# Side-chain replacements in a nanobody against a Zooshikellaceae DUF465 protein

Target, a DUF465 domain-containing protein from Zooshikellaceae: MIRHKHSLVEEFPHYRDKISRLKQENPEFAKLAAEYHEIDHQLHGLQMREIPIDDGFYGSLKRKRVHIKDQIYSALTD

Starting nanobody, numbered sequentially along the chain: QVQLQESGGGLVQAGGSLRLSCAASGSTSGVKDYGWYRQAPGKEREFVAGIARESITFYADSVKGRFTISRDNDTVYLQMNSLKPEDTAVYYCAAYRLFTRGGPTLQRYWGQGTQVTVSS

A model of the two together, with the target as the first chain:
């Protein structure tokens, strides 16, 4: 089964223009967005290879993605 | 065929620091991810810290802000600051190798562990 990546635009469709603007204007936001993308890319790659994701290491990596997504949402809704 | 050797454990007072090392050897070219786990007596082994690829670091909530994972080639470190008695455990290095011969699999390798004892 092939899943789409969870890009920030797909997660926050109403904020597409604000995401673009903040990535250009705010270095801290750009860093969060880049880190989100790197984690999402790695987790998506494992899922595309149908490799099971553990509760330990990869479960914690998934939780970090959620935490970063929450930080991004907070910045978008300010 | 990845071998992991931990070192740096020992006895330390609460509030103290230790630095653990894990040297990986053997067929390490496919190893992308390293982590630290720990197991206290009578408890299950639990995740402590991970480093994905070269730079993505992440931590269990119980150690966040106190522990730092880092990597230099095939050696992984765990800097442990502000140690508490509840950090007492055997600490295990873990390595994850993507093996693609005969179809893709992800294999996890363990070291033998190093004891960390934190006295109050």

All structures and binding outcomes here were predicted computationally, and none was measured.

## Lysine in place of Arg108

With lysine swapped in for Arg108 in CDR3, the nanobody was predicted to bind much like its parent, the starting design. The arginine had formed a salt bridge with the target's Asp54, whereas the lysine kept the positive charge but only grazed that residue. The bridge therefore seemed to contribute little, and the parent was retained.

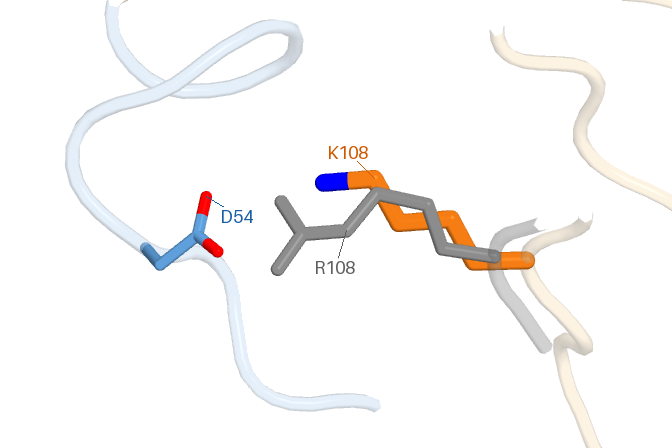
Lysine in place of Arg108 beside Asp54, with the old side chain gray, the new one orange and target residues blue. The close-ups each come from a single predicted structure, whose polar contacts are dashed; the description keeps to bonds found in a majority of the models.

## Serine in place of Arg53

Predicted binding strength with serine in place of Arg53 was far lower than the parent's. This CDR2 arginine had only brushed the target's Gln42, yet the mutant could not be placed on the target with confidence. So faint a contact did not explain the loss, and arginine stayed.

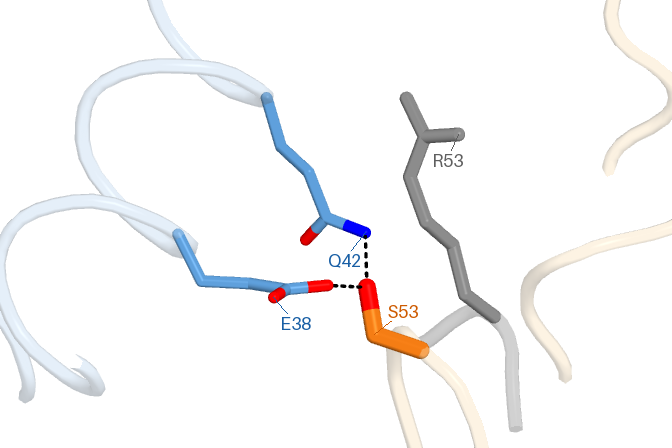
Serine in place of Arg53, with the target's Glu38 and Gln42.

## Isoleucine in place of Gly35, histidine in place of Leu98

Isoleucine in place of Gly35, together with histidine in place of Leu98, was strongly unfavorable for predicted binding, and no reliable complex emerged. In the parent, Gly35 of CDR1 had lain just within reach of the target's Phe57, and Leu98 of CDR3 had packed against the target's Arg49. Isoleucine may have crowded the phenylalanine, or the more polar histidine may have suited the arginine poorly. The two effects could not be separated, and neither replacement was kept.

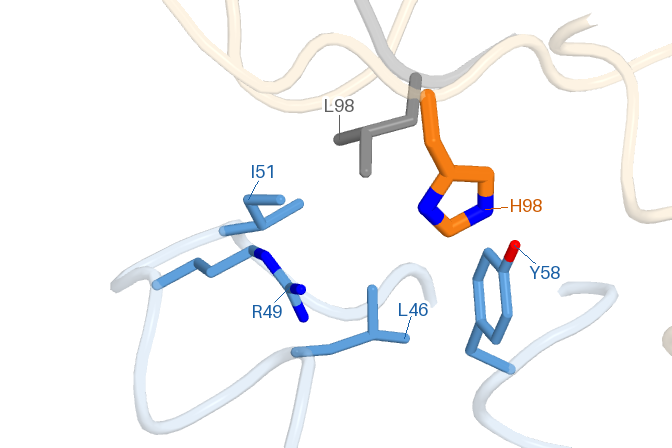
Histidine in place of Leu98, overlaid on the parent's pose, with the target's Leu46, Arg49, Ile51 and Tyr58.

## Threonine in place of Tyr34

Threonine in place of Tyr34 gave a much worse predicted binder, with no dependable placement on the target. The CDR1 tyrosine had made only marginal contact with the target's Phe57, too little to account for the result. A short, branched side chain may have supported the nanobody's own structure less well. The parent stood.

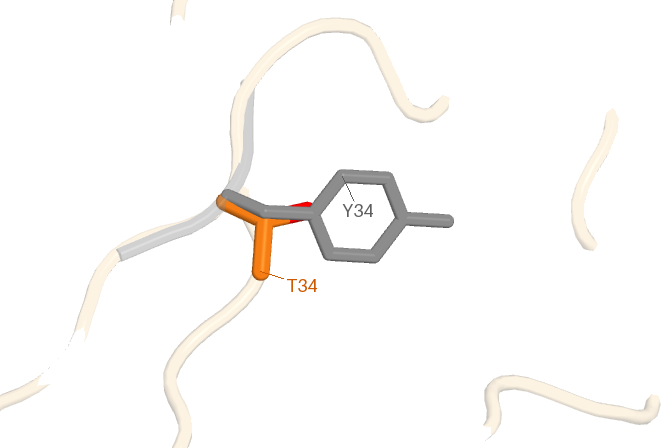
Threonine in place of Tyr34, overlaid on the parent's pose, with no target residue near enough to be drawn.

## Aspartate in place of Gly50, tryptophan in place of Phe58

Aspartate in place of Gly50 and tryptophan in place of Phe58, both in CDR2, sent predicted binding sharply downward and left the binding mode uncertain. The nanobody's Phe58 had rested on a helical patch made of the target's Phe57, Ser60, Leu61 and Lys64, while Gly50 had skimmed the same Phe57. Tryptophan may have been too large for the patch, and aspartate could have forced a charge against an aromatic ring. Either might have been responsible, and both were dropped.

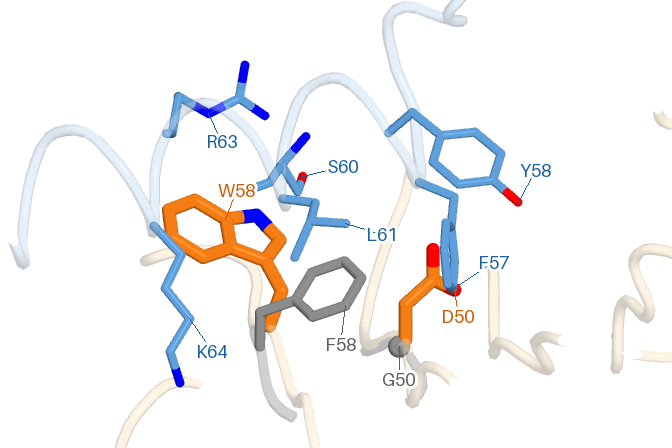
Tryptophan in place of Phe58 and aspartate in place of Gly50, overlaid on the parent's pose, with target residues including Phe57, Ser60, Leu61 and Lys64.

## Phenylalanine in place of Gly50

With phenylalanine swapped in for Gly50, the nanobody ended up a far weaker predicted binder. The glycine's light contact with the target's Phe57 gave way to a complex that could not be modelled convincingly. This time the replacement stood alone, and it suggested that the position had little room even for a hydrophobic side chain. Crowding would also have fitted the aspartate mutant. Glycine was retained.

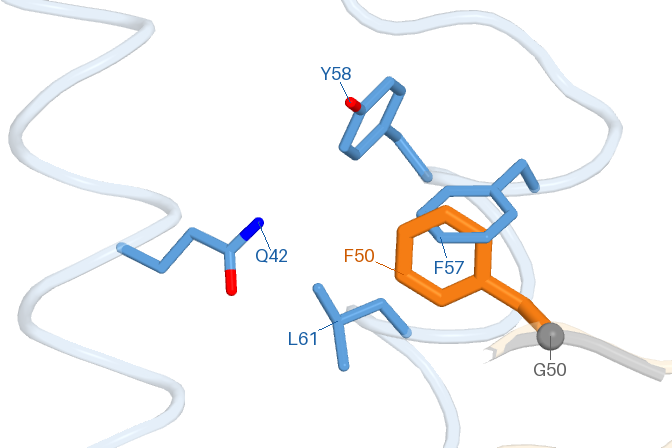
Phenylalanine in place of Gly50, overlaid on the parent's pose, with the target's Gln42, Phe57, Tyr58 and Leu61.

## Valine in place of Leu106

Modelled binding strength with valine in place of Leu106 was lower than the parent's. The CDR3 leucine had packed against the target's Ile51 and Tyr58. The shorter valine held on to Ile51 and picked up the target's Leu46, but no longer reached Tyr58. A new hydrogen bond from the nanobody's Tyr37 to the target's Asp55 apparently did not compensate. Leucine's extra reach seemed useful, and it stayed.

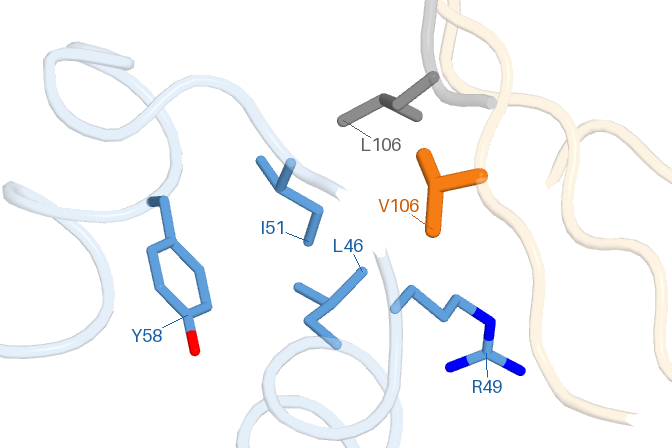
Valine in place of Leu106, with the target's Leu46, Arg49, Ile51 and Tyr58.

## Glycine in place of Arg53, leucine in place of Phe58

Glycine in place of Arg53, combined with leucine in place of Phe58, was favorable for predicted binding. The leucine covered the same target residues as the phenylalanine had, namely Phe57, Ser60, Leu61 and Lys64, so the patch did not need an aromatic partner. The glycine gave up the arginine's faint contact with the target's Gln42 and made no lasting one of its own.

The contacts did not explain the gain. Leucine may have fitted more comfortably, or glycine may have let CDR2 adopt a backbone shape that serine could not. Neither could be credited alone, and the double mutant became the parent.

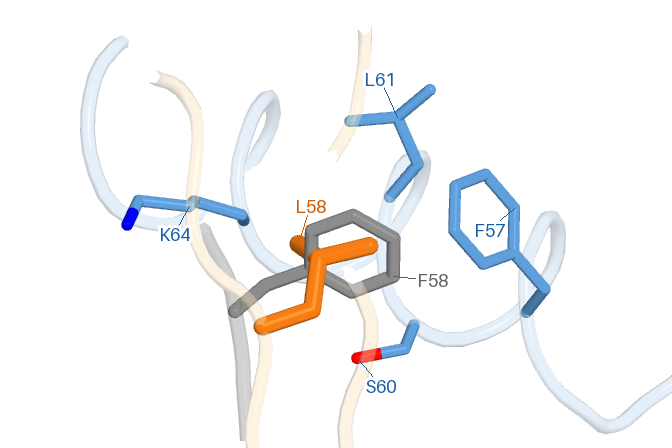
Leucine in place of Phe58, with the target's Phe57, Ser60, Leu61 and Lys64.

## Arginine in place of Tyr34

Arginine in place of Tyr34 brought no real change in predicted binding. Like the tyrosine, it only grazed the target's Phe57, although the neighboring Asp33 of the nanobody gained packing against the target's Tyr58. Set beside the threonine mutant, this suggested that the position accepted long side chains of quite different chemistry more readily than a short, branched one. The parent kept its tyrosine.

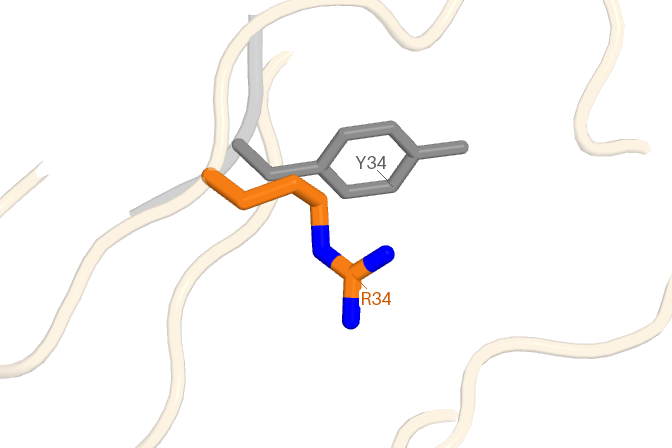
Arginine in place of Tyr34, with no target residue close enough to appear.

## Tyrosine in place of Asp33

Tyrosine in place of Asp33 moved predicted binding downward. In the parent, this CDR1 aspartate had packed on the target's Phe57 and hydrogen-bonded to the target's Tyr58. The tyrosine still touched Phe57, reached the target's Leu46 and bonded to its Gln42, but the bond to Tyr58 was gone.

Elsewhere, the nanobody's Tyr37 lost its hydrogen bond to the Phe57 backbone, and its Tyr96 and Leu106 both came away from Tyr58. The large ring probably gained local contacts at the expense of the surrounding fit, and it was not kept.

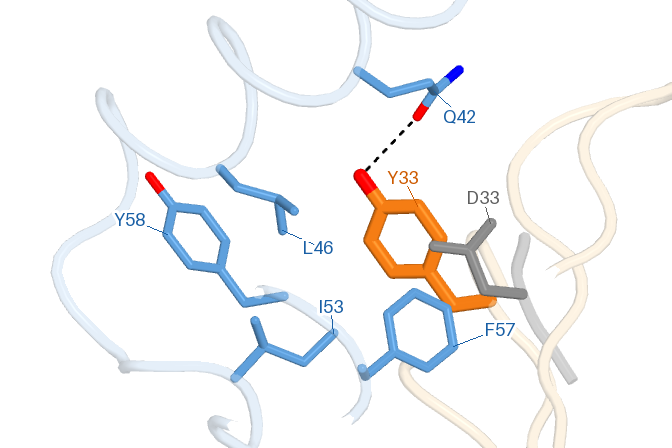
Tyrosine in place of Asp33, with target residues including Gln42, Leu46, Phe57 and Tyr58.

## Lysine in place of Ile56, phenylalanine in place of Tyr59

Swapping in lysine for Ile56 and phenylalanine for Tyr59 left a far weaker predicted binder with no trustworthy pose. Ile56 of CDR2 had packed against Glu38 and Ile39 on a target helix, while the nanobody's Tyr59 had only brushed the target's Ser60. Lysine might have paired with the glutamate, but it also removed a compact hydrophobic partner for Ile39. The loss of the tyrosine hydroxyl could not be ruled out as a cause. Both replacements were discarded.

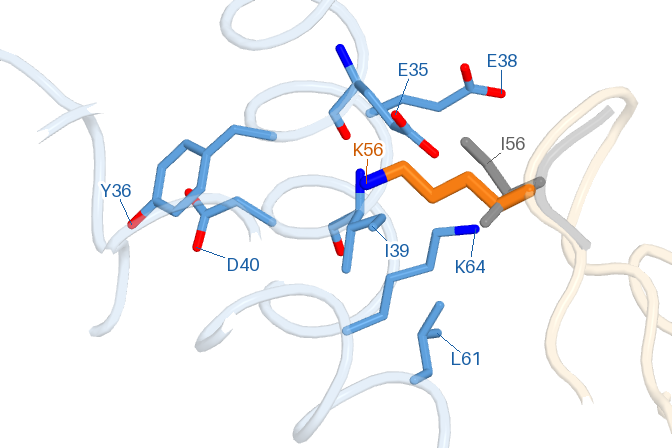
Lysine in place of Ile56, overlaid on the parent's pose, with target residues including Glu35, Glu38, Ile39 and Lys64.

## Alanine in place of Leu58, glutamine in place of Tyr96

With alanine in place of Leu58 and glutamine in place of Tyr96, predicted binding strength fell far below the parent's. The alanine still met the target's Phe57 and Ser60 but fell short of Leu61 and Lys64. Tyr96 of CDR3 had packed against both Phe57 and Tyr58 of the target, whereas glutamine made only glancing contact with Tyr58. The nanobody's Tyr37 also lost its bond to the Phe57 backbone. Stripping nonpolar surface from two places probably loosened the interface, though each one's share was unknown. The parent stood.

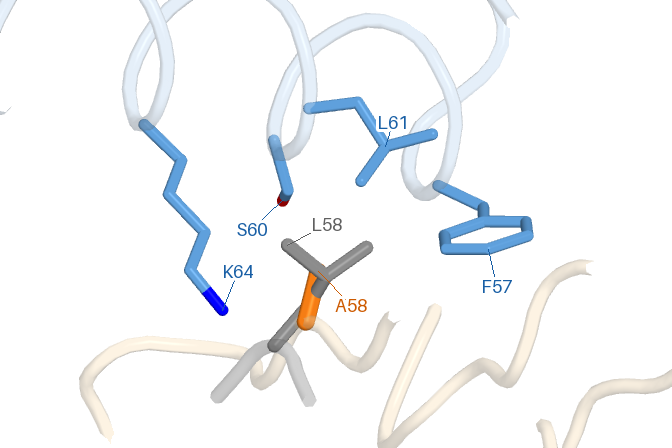
Alanine in place of Leu58, with the target's Phe57, Ser60, Leu61 and Lys64.

## Methionine in place of Asp33

Methionine in place of Asp33 was highly unfavorable for modelled binding. It preserved packing on the target's Phe57 but could not reproduce the hydrogen bond to the target's Tyr58. The nanobody's Tyr37 lost its bond to the Phe57 backbone, its Ala52 lost contact with Phe57, and its Tyr96 left Tyr58. As with tyrosine, a larger side chain that failed to bond to Tyr58 seemed to unsettle its neighbors. Methionine was not carried forward.

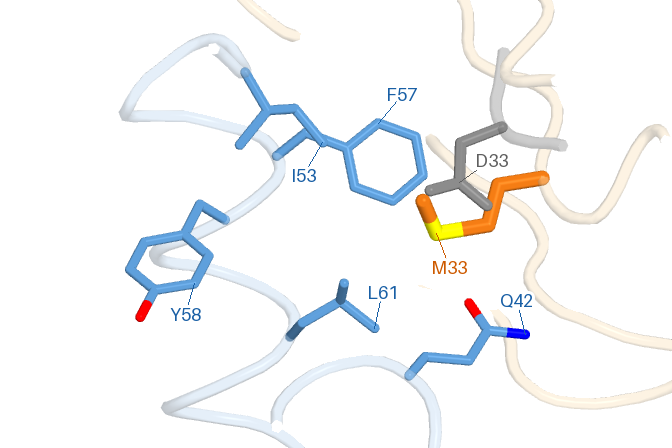
Methionine in place of Asp33, with target residues including Gln42, Phe57 and Tyr58.

## Asparagine in place of Asp33

Asparagine in place of Asp33 gave a better predicted binder. It kept the packing on the target's Phe57 and the hydrogen bond to its Tyr58, and added a bond to its Gln42 that the parent lacked. Only the contact between the nanobody's Ala52 and Phe57 was lost. Asparagine is close to aspartate in size, but its neutral amide can both donate and accept hydrogen bonds, which probably suited two polar partners beside an aromatic ring. This mutant became the parent.

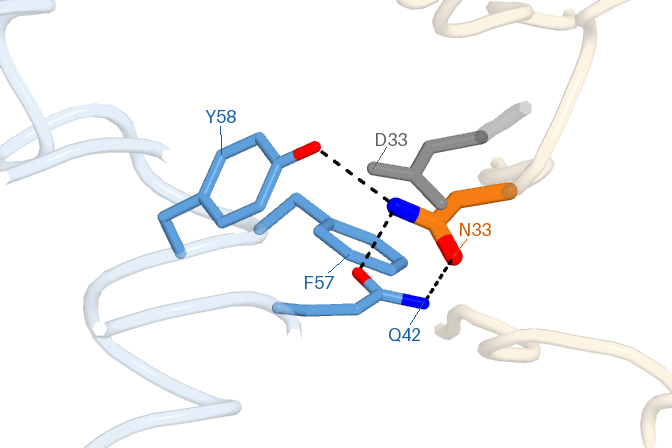
Asparagine in place of Asp33, with the target's Gln42, Phe57 and Tyr58.

## Phenylalanine in place of Asn33, methionine in place of Leu106

Phenylalanine in place of Asn33, with methionine in place of Leu106, drove predicted binding steeply downward. The phenylalanine packed against the target's Gln42, Leu46 and Phe57 but made neither of the asparagine's hydrogen bonds. Leu106 had rested on the target's Leu46 and Tyr58 in this parent, whereas methionine only skimmed Leu46 and Pro52. The nanobody's Tyr96 also lost Tyr58, and its Ile56 lost the target's Glu35.

Three contacts with Tyr58 had thus gone at once, a plausible reason for the drop, although it could not be assigned to one replacement. Neither was kept.

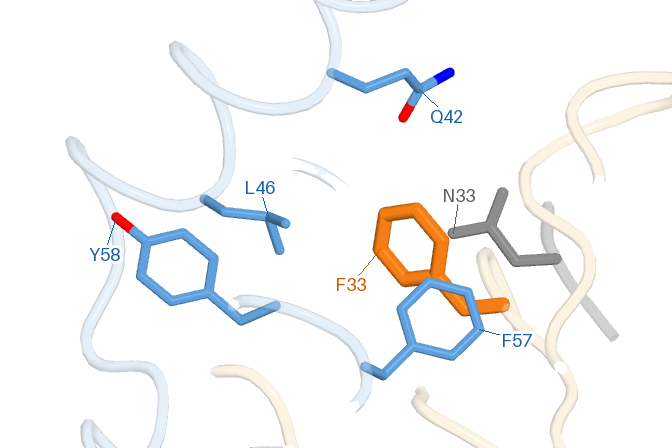
Phenylalanine in place of Asn33, with the target's Gln42, Leu46, Phe57 and Tyr58.

## Alanine in place of Ile56

With alanine swapped in for Ile56, the nanobody was expected to bind more weakly than the parent. The isoleucine had by now spanned the target's Glu35, Glu38, Ile39 and Lys64, and alanine reached only Ile39. The nanobody's Leu106 also lost contact with the target's Leu46. Isoleucine's bulk seemed to matter, probably because it lay against the carbon portions of the charged side chains as well as against Ile39. It was retained.

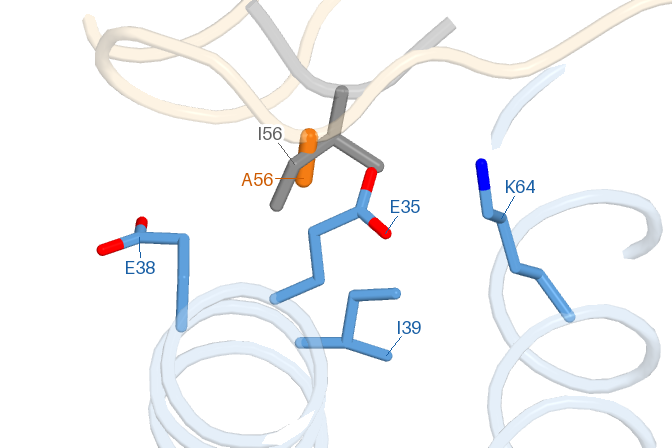
Alanine in place of Ile56, with the target's Glu35, Glu38, Ile39 and Lys64.

## Lysine in place of Ile56, glutamine in place of Thr100

Computed binding strength with lysine in place of Ile56 and glutamine in place of Thr100 was far below the parent's, and the mutant found no convincing position on the target. Thr100 of CDR3 had made only slight contact with the target's Arg49, against the isoleucine's four packing partners. Lysine at position 56 had now appeared in two such mutants, which made it the likelier cause despite the nearby glutamates, but it was never tested alone. The parent was unchanged.

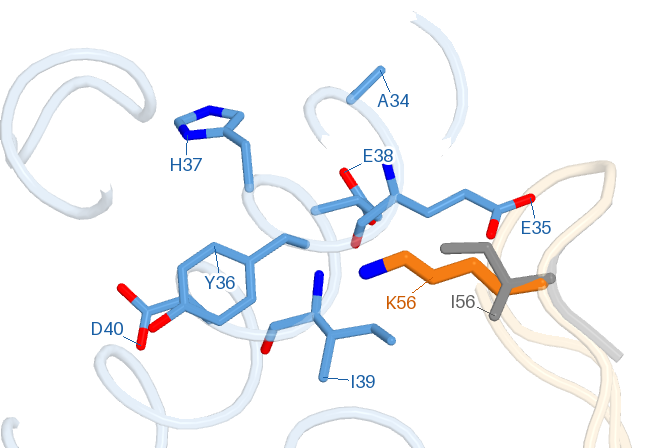
Lysine in place of Ile56, overlaid on the parent's pose, with target residues including Glu35, Glu38 and Ile39.

## The final design and what the target wanted

The best design overall carried asparagine in place of Asp33, glycine in place of Arg53 and leucine in place of Phe58: QVQLQESGGGLVQAGGSLRLSCAASGSTSGVKNYGWYRQAPGKEREFVAGIAGESITLYADSVKGRFTISRDNDTVYLQMNSLKPEDTAVYYCAAYRLFTRGGPTLQRYWGQGTQVTVSS

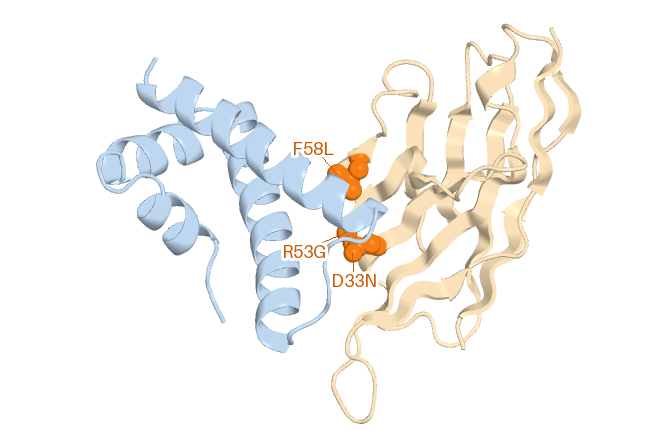
The whole final complex, with the target pale blue, the nanobody pale orange and the side chains that differ from the start as orange spheres.

This design was predicted to bind far better than the starting nanobody, with moderate confidence in the modelled interface. That interface centered on the target's Phe57 and Tyr58. The nanobody's Asn33 and Tyr96 engaged both, its framework Tyr37 bonded to the Phe57 backbone, and its framework Phe47 packed on the target's Gly56, Phe57 and Ser60. At the margins, the backbone of the nanobody's Thr57 bonded to the target's Lys64, and its Thr105 packed on the target's Arg49 and Ile51.

The predictions favored a small, neutral amide at nanobody position 33, able to bond to both Gln42 and Tyr58 of the target. They also favored medium-sized aliphatic side chains around it: Ile56 against the target's Glu35, Glu38, Ile39 and Lys64, Leu106 against its Leu46 and Tyr58, and Leu58 against its Phe57, Ser60, Leu61 and Lys64. Leu58 and Gly53 were supported only as a pair. The salt bridge from Arg108 appeared dispensable.

The predictions disfavored bulk at nanobody positions 33 and 50, shorter side chains at 56 and 106, threonine at 34 and serine at 53. Lysine at 56, isoleucine at 35 and smaller residues at 58 and 96 fared poorly too, though only in double mutants. Above all, the predictions favored keeping hold of the target's Tyr58, since new contacts elsewhere never made up for losing it.